Substitutions in a nanobody designed against KhpA

The target is the bacterial RNA-binding protein KhpA: MEELVCYIVSKLVDNPDAVEVIETREEDRVHIQVYIAPEDMGKVIGRQGKIARSIRSIIKAVGTKEQVMVSVDFDERER

The starting binder is a nanobody of 125 residues: QVQLVESGGGSVQAGGSLRLSCAASGNVSTLKTMGWFRQGPGKEREGVASIQLAFGLIYYTDSVKGRFTISQDNAKNTIYLQMNSLKPEDTAMYFCAGYTHSLLGVGQPEKYEYWGRGTQVTVSS

Predicted starting complex, target first:
């Protein structure tokens, strides 16, 4: 799952060198942490959160097929 | 545990070409990102190129764009660095590195968990 999230995010950002995506698993739950440059946050969240919501919907659909609960969080890469 | 072994280093004249290989062994399915780094005489280690293996997402440092090409052969668990139009300033020990998560670019060498011994590249004028 993290690989797909990384691919999607890589197409949205201007600063790919700061992108990191980390998947952690706990039983039937999967957490995907995304780090991006501060100036790219708006590009990944989108107007009214529409892009982030779409990313979460895609990954939730994958999680449903794999019978896991999925969460995706976006955070800024610290300098 | 993952082991990385570089090969293909050597000496060439300026303008020449070399192709580096990095073969991964051990728990290779855990690797999601691989990259090439280099360290010249008296310099700090610098990033050269990276590849996110699942989708082939590739990044180059500016000084090598258009001259170097990173690629992968999934069947052999190997990545390559094709180095063309070599310059004396490309002289360095070249290291292969690996990471178990998705990381784009080469700006954070401290994230890479596995490192090879390196292979020497020497470019004479």
């Amino acid at each position: 799952m993290e690989e797909l999230v990384c691919y999607i995010v890589s197409k949205l950002v201007d600063n790919p060198d700061a992108v990191e995506v980390i998947e952690t698993r706990e039983e039937d739950r999967v957490h995907i942490q995304v780090y991006i440059a501060p100036e790219d946050m708006g590009k990944v969240i989108g107007r009214q959160g529409k892009i982030a919501r779409s990313i979460r919907s895609i990954i939730k659909a994958v999680g449903t097929k794999e019978q896991v609960m999925v969460s995706v969080d976006f955070d800024e890469r610290e300098r | 545990q993952v082991q990385l072994v570089e090969s293909g280093g050597g000496s060439v004249q300026a303008g020449g070409s070399l192709r580096l290989s990095c073969a991964a062994s051990g728990n290779v399915s855990t690797l999601k990102t691989m990259g090439w780094f280099r360290q010249g005489p008296g310099k700090e280690r610098e990033g050269v190129a990276s590849i996110q293996l699942a989708f082939g997402l590739i990044y180059y440092t500016d000084s090598v764009k258009g001259r170097f090409t990173i690629s992968q052969d999934n069947a052999k668990n190997t990545i390559y660095l094709q180095m063309n139009s070599l310059k004396p300033e490309d002289t360095a020990m070249y290291f292969c590195a690996g990471y178990t998560h998705s990381l784009l670019g080469v700006g954070q060498p401290e994230k890479y968990e596995y490192w090879g011994r390196g292979t020497q590249v020497t470019v004479s004028s």

The site on KhpA runs from a helix bearing E2, E3, L4, C6, Y7 and S10, through P16, D17 and V19, to a strand spanning E20 to E23, with R77 nearby. It mixes acidic side chains with hydrophobic patches. Numbering is sequential along each chain and follows no antibody scheme. All structures and outcomes here are computed predictions, and none comes from an experiment. Each round makes substitutions in the best binder so far, the incumbent, and is judged against it.

What is the expected effect of T30S on binding? Essentially none is expected. Binder position 30 lies in CDR1, and neither threonine nor serine makes a lasting contact with the target, so the lost methyl group appears to matter little. The starting design remains the incumbent.

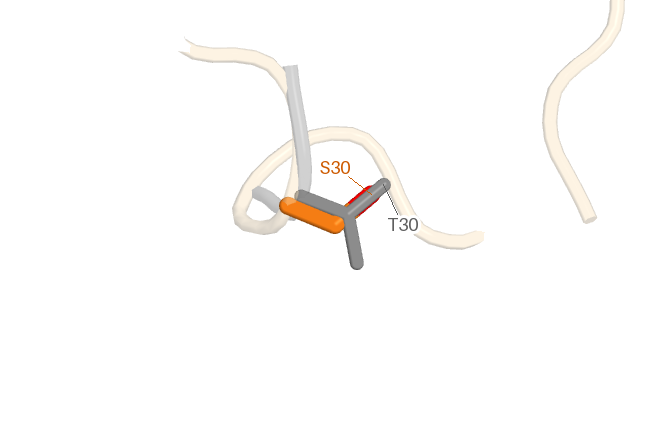
T30S is shown with the old side chain gray and the new one orange; target residues, blue in these close-ups, are too distant to appear here. Dashes in these pictures mark polar contacts in a single prediction; a bond that most other predictions lack is treated as absent in the text.

Does E113Q tend to improve binding or spoil it? In the prediction it seems to do neither. Removing a negative charge from CDR3 might sound useful against an acidic site, but neither the glutamate nor the glutamine steadily touches the target. The substitution is not kept in this round.

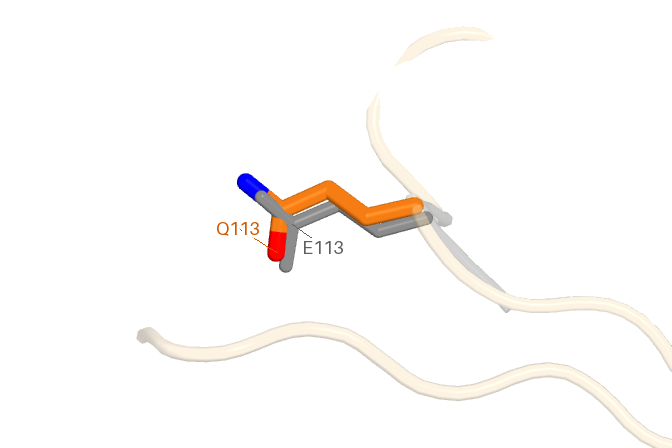
E113Q is shown, with no target residue near enough to draw.

Is H101L/L104M a stronger binder, a weaker binder or no change? It is predicted to be a far weaker binder. In the incumbent's CDR3, H101 hydrogen-bonds to target E2 and rests against E2 and I22. Binder L104 nestles among target C6, S10, P16 and V19, while its backbone pairs with that of V19. The variant cannot be placed reliably on the target, so its contacts are unknown. Leucine cannot supply histidine's side-chain hydrogen bond, and methionine is more flexible than leucine, but the blame cannot be divided between them. Both are discarded.

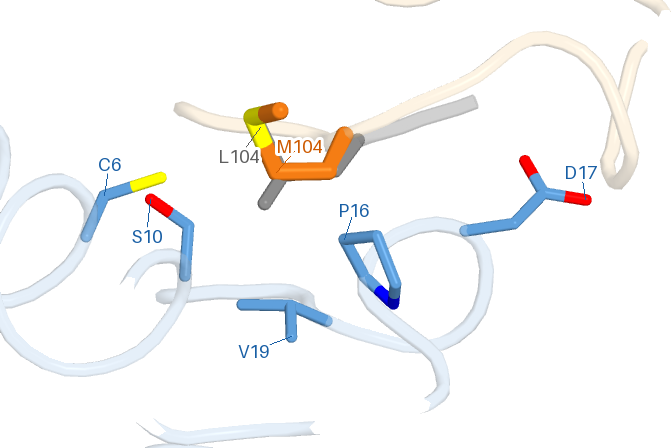
L104M is shown with target C6, S10, P16, D17 and V19.

What is I58T likely to do to binding? It is predicted to enhance it. A hydrophobic CDR2 side chain becomes smaller and more polar, yet neither version has a persistent contact with the target, so the contacts do not explain the gain. The I58T design becomes the incumbent.

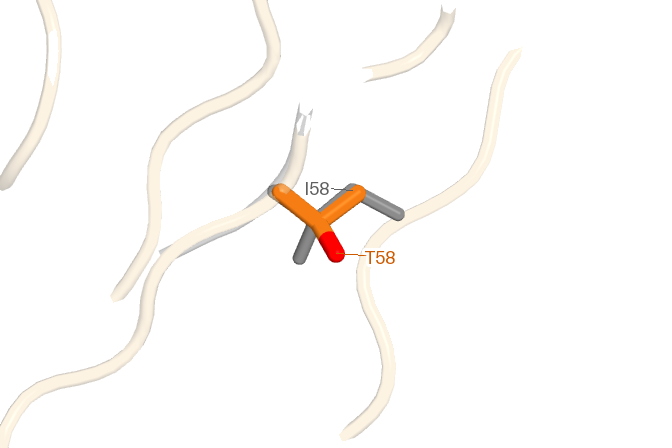
I58T is shown, with no target residue within drawing range.

What effect should we expect from S102G? It is expected to diminish binding greatly. S102 in CDR3 hydrogen-bonds to target E2 through both side chain and backbone, lies against C6, and pairs backbone to backbone with V21. Glycine retains only the backbone bond to E2. Removing the side chain takes away the hydroxyl, and the added flexibility may loosen the pairing with the target's strand. Serine stays.

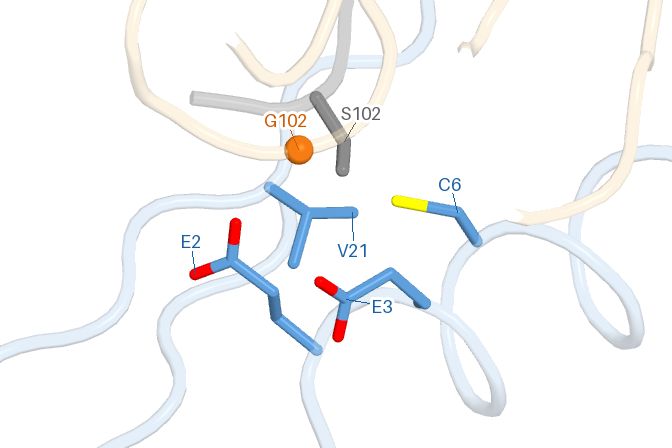
S102G is shown with target E2, E3, C6 and V21.

Would L31I/H101G tend to help binding or harm it? As modelled, it harms it badly. Binder L31 in CDR1 has no stable target contact, whereas H101 supplies the ring that meets target E2 and I22. No dependable bound arrangement emerges for the variant. Loss of the histidine is the more plausible cause, since both pairs that replace it fare so poorly, but neither pair isolates it. The incumbent stands.

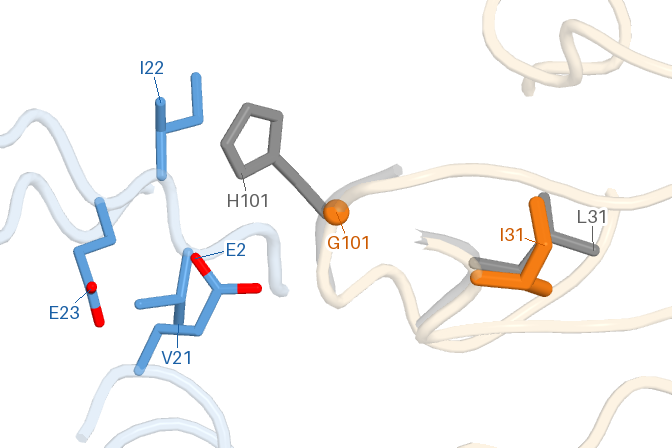
H101G and L31I are shown with target E2, V21, I22 and E23.

Where does S102N belong: stronger, weaker or unchanged? Its computed binding is much weaker. Asparagine keeps the contact with target C6 and the backbone pairing with V21, but loses serine's hydrogen bonds to E2. Elsewhere, binder H101 loses its bond to target E2, binder K32 its packing against E3, and binder V106 its backbone bond to D17. Being polar is apparently not enough, and the longer amide may push the loop out of place. It is not adopted.

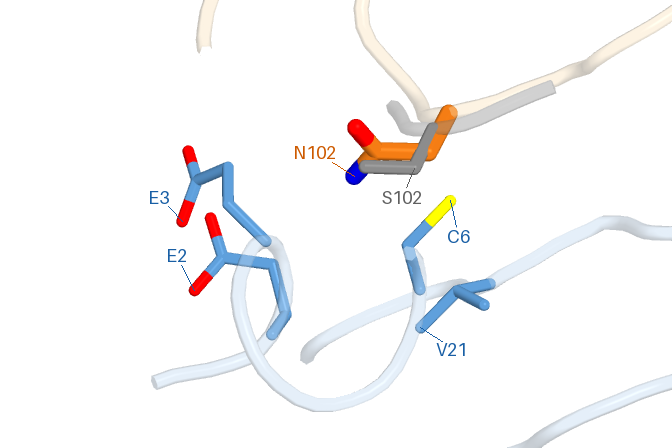
S102N is shown beside target E2, E3, C6 and V21.

What is L103E/G107S likely to do? It is predicted to diminish binding sharply. L103 in CDR3 lies against target E20, and a glutamate there puts like charges together, although it also forms a salt bridge with target R77. Binder G107 bonds through its backbone to target D17, whereas S107 only grazes target R79. Binder V106 also loses its bond to D17, while binder Y59 gains one. Repulsion and a disturbed loop could both contribute, and this round cannot separate them. Neither substitution is kept.

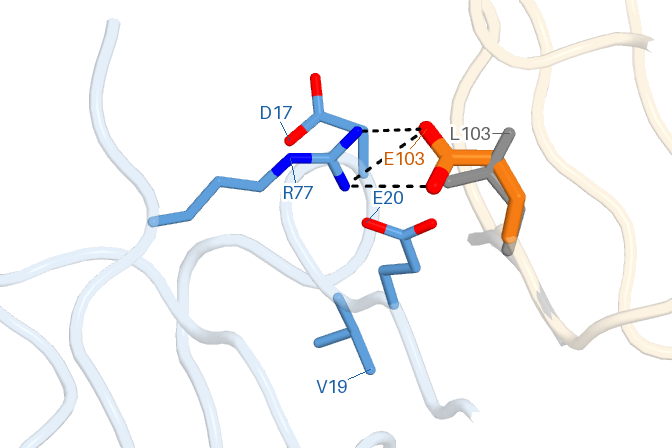
L103E is shown with target D17, V19, E20 and R77.

How is K32H expected to affect binding? It is expected to diminish it. K32 in CDR1 lies against target E2 and E3 and forms salt bridges with them. Histidine still touches both and hydrogen-bonds to E2, but the salt bridges vanish. A shorter, mostly neutral side chain seems a poorer partner for this acidic end of the helix, and lysine stays.

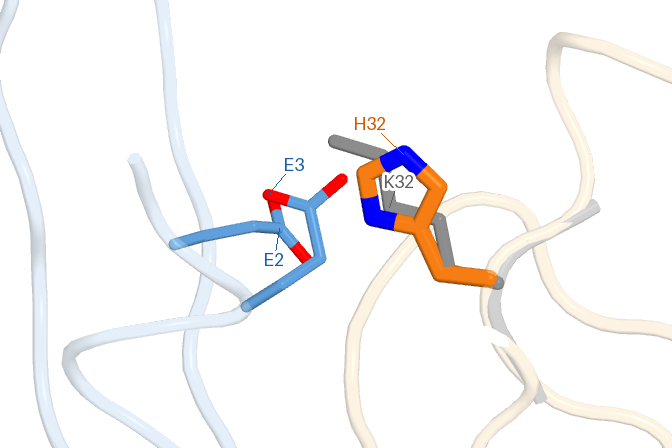
K32H is shown with target E2 and E3.

Does T30S/V106P tend to improve or spoil binding? It seems to do neither in the model. Binder position 30 again makes no lasting contact. In CDR3, V106 has a backbone hydrogen bond to target D17, while proline, which lacks a backbone NH, only brushes that residue. The bond may be dispensable, or proline's rigidity may offset its loss. The incumbent is unchanged.

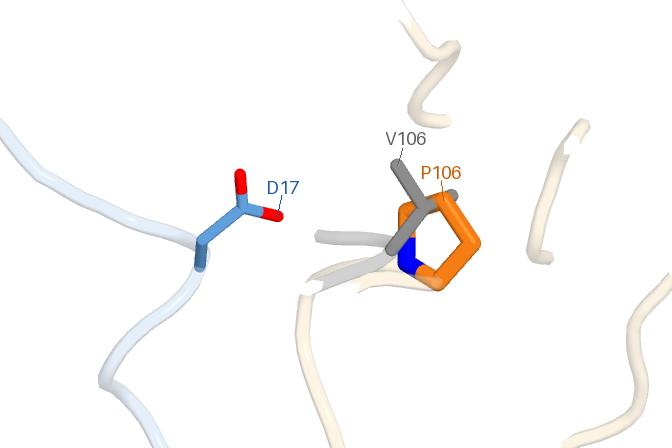
V106P is shown with target D17.

Should G56D/G107S be sorted as stronger, weaker or no change? The prediction is no appreciable change. Binder position 56 in CDR2 has no steady contact before or after. At 107, serine hydrogen-bonds to target D17 in place of glycine's backbone bond. Since G107S is tolerated here, L103E becomes the likelier cause of the earlier loss with L103E/G107S. Neither G56D nor G107S is carried forward.

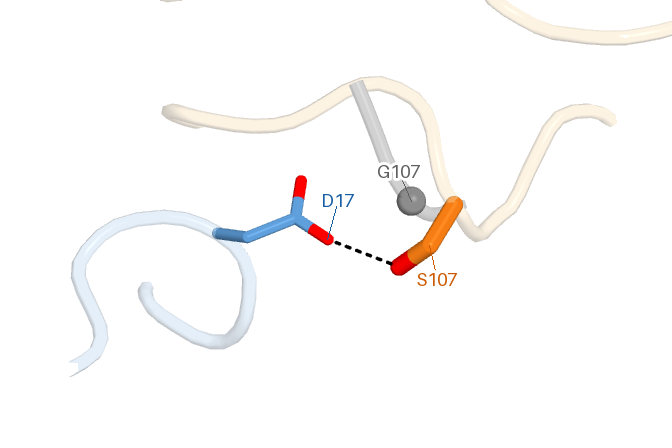
G107S is shown with target D17.

What is Y99I likely to do to binding? It is predicted to diminish it severely. Y99 in CDR3 rests against target E20 and hydrogen-bonds to it, whereas the shorter isoleucine has no hydroxyl and makes no lasting contact. Binder H101 takes up contact with E20 and gives up its hydrogen bond to target E2, and binder K32 loses both its packing and its salt bridge with E2. The tyrosine may therefore also help hold the surrounding interface in register. It stays.

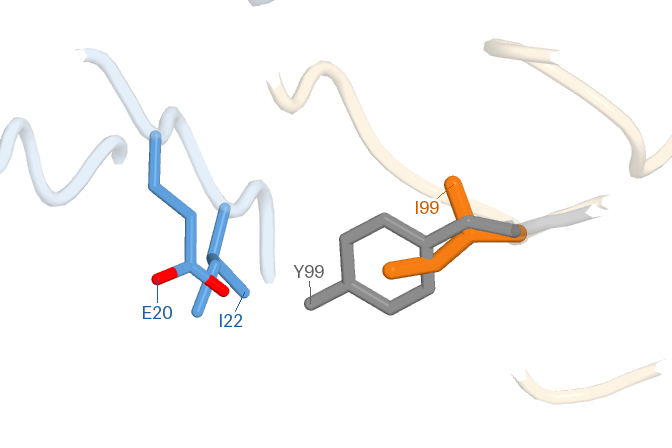
Y99I is shown with target E20 and I22.

What is the expected effect of L104V? It is expected to reduce binding. Valine preserves the backbone pairing with target V19 and still touches P16 and V19, but it no longer reaches C6 and S10 on the helix. Binder Q52 gains a contact with target E3, evidently without making up the difference. Leucine's extra length seems to be what spans this patch, and the incumbent keeps it.

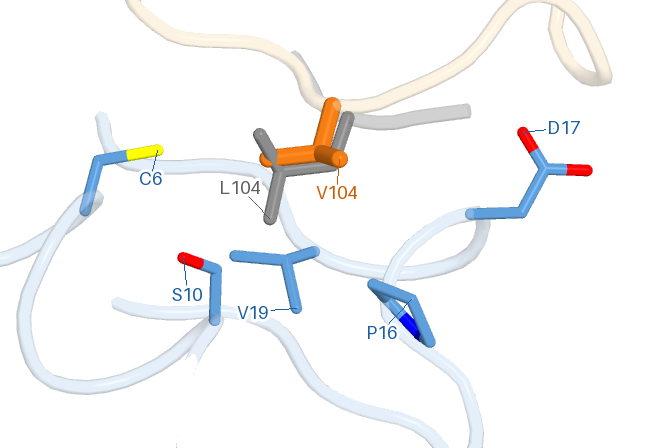
L104V is shown with target C6, S10, P16, D17 and V19.

Does Q52L/E113Q tend to improve binding or spoil it? In the prediction it improves it. Q52 in CDR2 only skims target E3 and C6, whereas leucine settles against C6, a suitable nonpolar partner. Binder position 113 still has no steady contact. The gain comes although binder K32 loses its salt bridge to target E3 and binder L57 its contact with target Y7. Because E113Q alone changes little in the starting design, Q52L is the likelier contributor, though it is not tested alone. Both join I58T in the new incumbent.

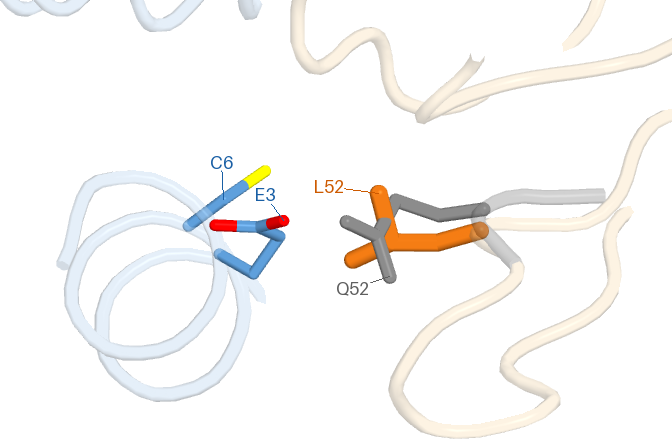
Q52L is shown with target E3 and C6.

Is K32H/S102Y stronger, weaker or much the same? It is a far weaker binder by prediction. Binder K32 touches target E2 and E3 and has a salt bridge to E2, while H32 holds on to neither. Y102 hydrogen-bonds to target E2, presses against E2, C6 and V21, and keeps the V21 backbone pairing, but lacks serine's backbone bond to E2. In CDR2, A54 loses target E3, and F55 loses target L4 and Y7. The bulky ring may wedge the helix away, although K32H is also unfavorable by itself. The pair is dropped.

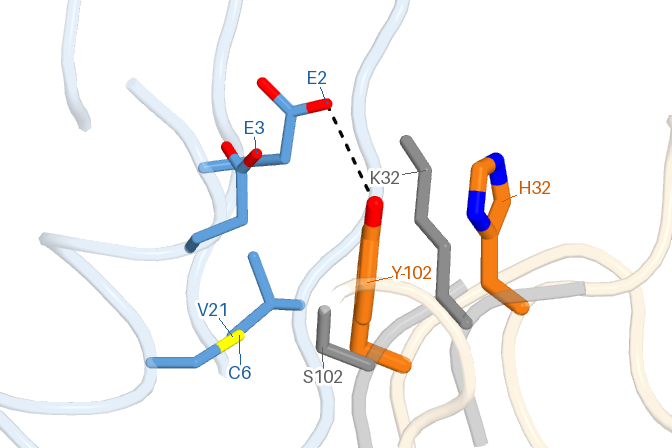
S102Y and K32H are shown with target E2, E3, C6 and V21.

What is S102P/L103S likely to do? It is computed to diminish binding greatly. Proline contacts target E2, E3 and C6 and keeps the V21 pairing, but with neither hydroxyl nor backbone NH it loses serine's hydrogen bonds to E2. S103 still touches target E20 and adds a bond to the V19 backbone. Binder K32 regains its salt bridge to target E3, binder Y59 meets D17, and binder Q108 bonds to R77. However, binder H101 no longer rests on target E2, and binder L104 loses target C6 and S10. The new contacts apparently cannot replace these central ones, though neither substitution is isolated. The incumbent stands.

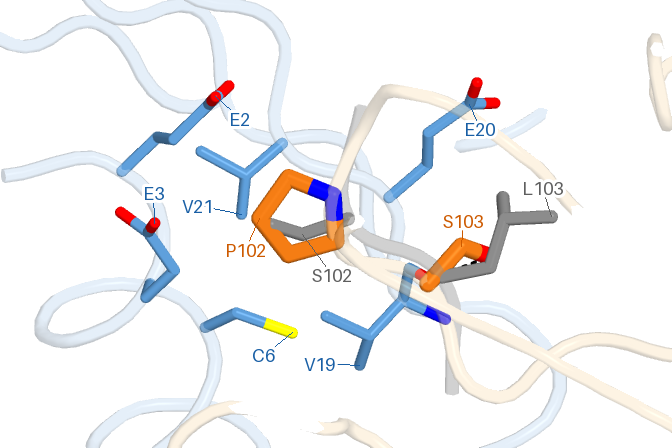
S102P and L103S are shown with target E2, E3, C6, V19, E20 and V21.

What effect is F55W expected to have? It is expected to have almost none. F55 in CDR2 lies on target E3, L4 and Y7. Tryptophan covers the same residues and adds a hydrogen bond to the E3 backbone, with no evident benefit. This face of the helix seems to accept either aromatic side chain, and phenylalanine stays.

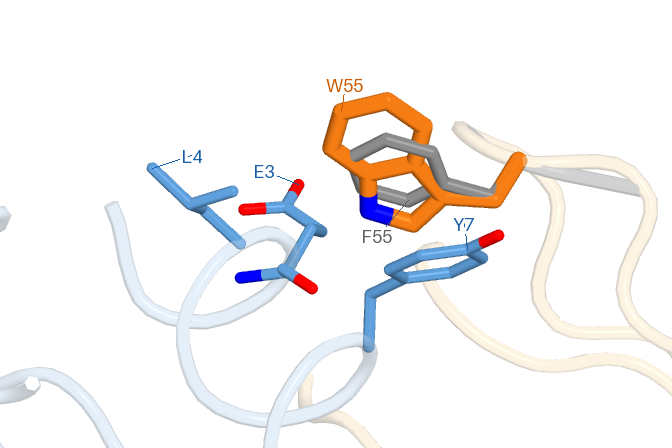
F55W is shown with target E3, L4 and Y7.

The best design overall carries Q52L/I58T/E113Q. It has a confidently modelled interface and is predicted to bind far better than the start. Its sequence is: QVQLVESGGGSVQAGGSLRLSCAASGNVSTLKTMGWFRQGPGKEREGVASILLAFGLTYYTDSVKGRFTISQDNAKNTIYLQMNSLKPEDTAMYFCAGYTHSLLGVGQPEKYQYWGRGTQVTVSS

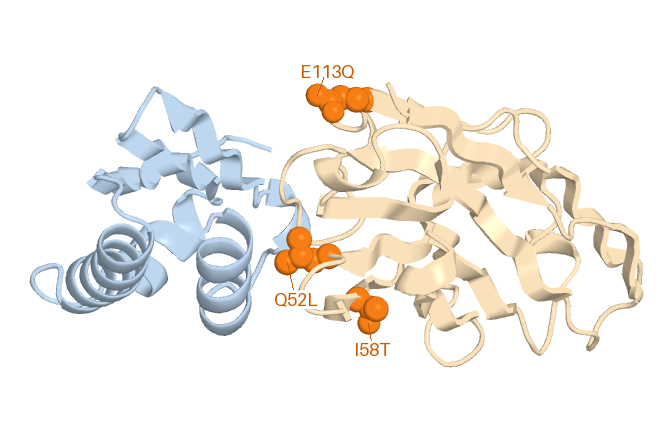
The whole final complex is shown with the target pale blue, the binder pale orange and the side chains changed by Q52L/I58T/E113Q as orange spheres.

What, then, does KhpA want from a binder? The predictions favor a CDR3 that pairs its backbone with target V21 and V19 through positions 102 and 104. They favor a small hydroxyl side chain at 102, where serine bonds to target E2 through both side chain and backbone, and a leucine at 104, long enough to reach target C6 and S10. They also favor Y99 bonding to target E20, a positive K32 beside target E2 and, on the evidence of paired substitutions only, H101 against target E2 and I22.

In CDR2, the predictions accept either phenylalanine or tryptophan at 55, appear to favor a hydrophobic leucine at 52 against target C6, and favor threonine at 58 for reasons the contacts do not reveal. Binder positions 30, 56, 106, 107 and 113 can tolerate the substitutions tried. The predictions argue against replacing S102, shortening the side chain at 99 or 104, removing the charge at 32 and, probably, placing an acid at 103 next to target E20.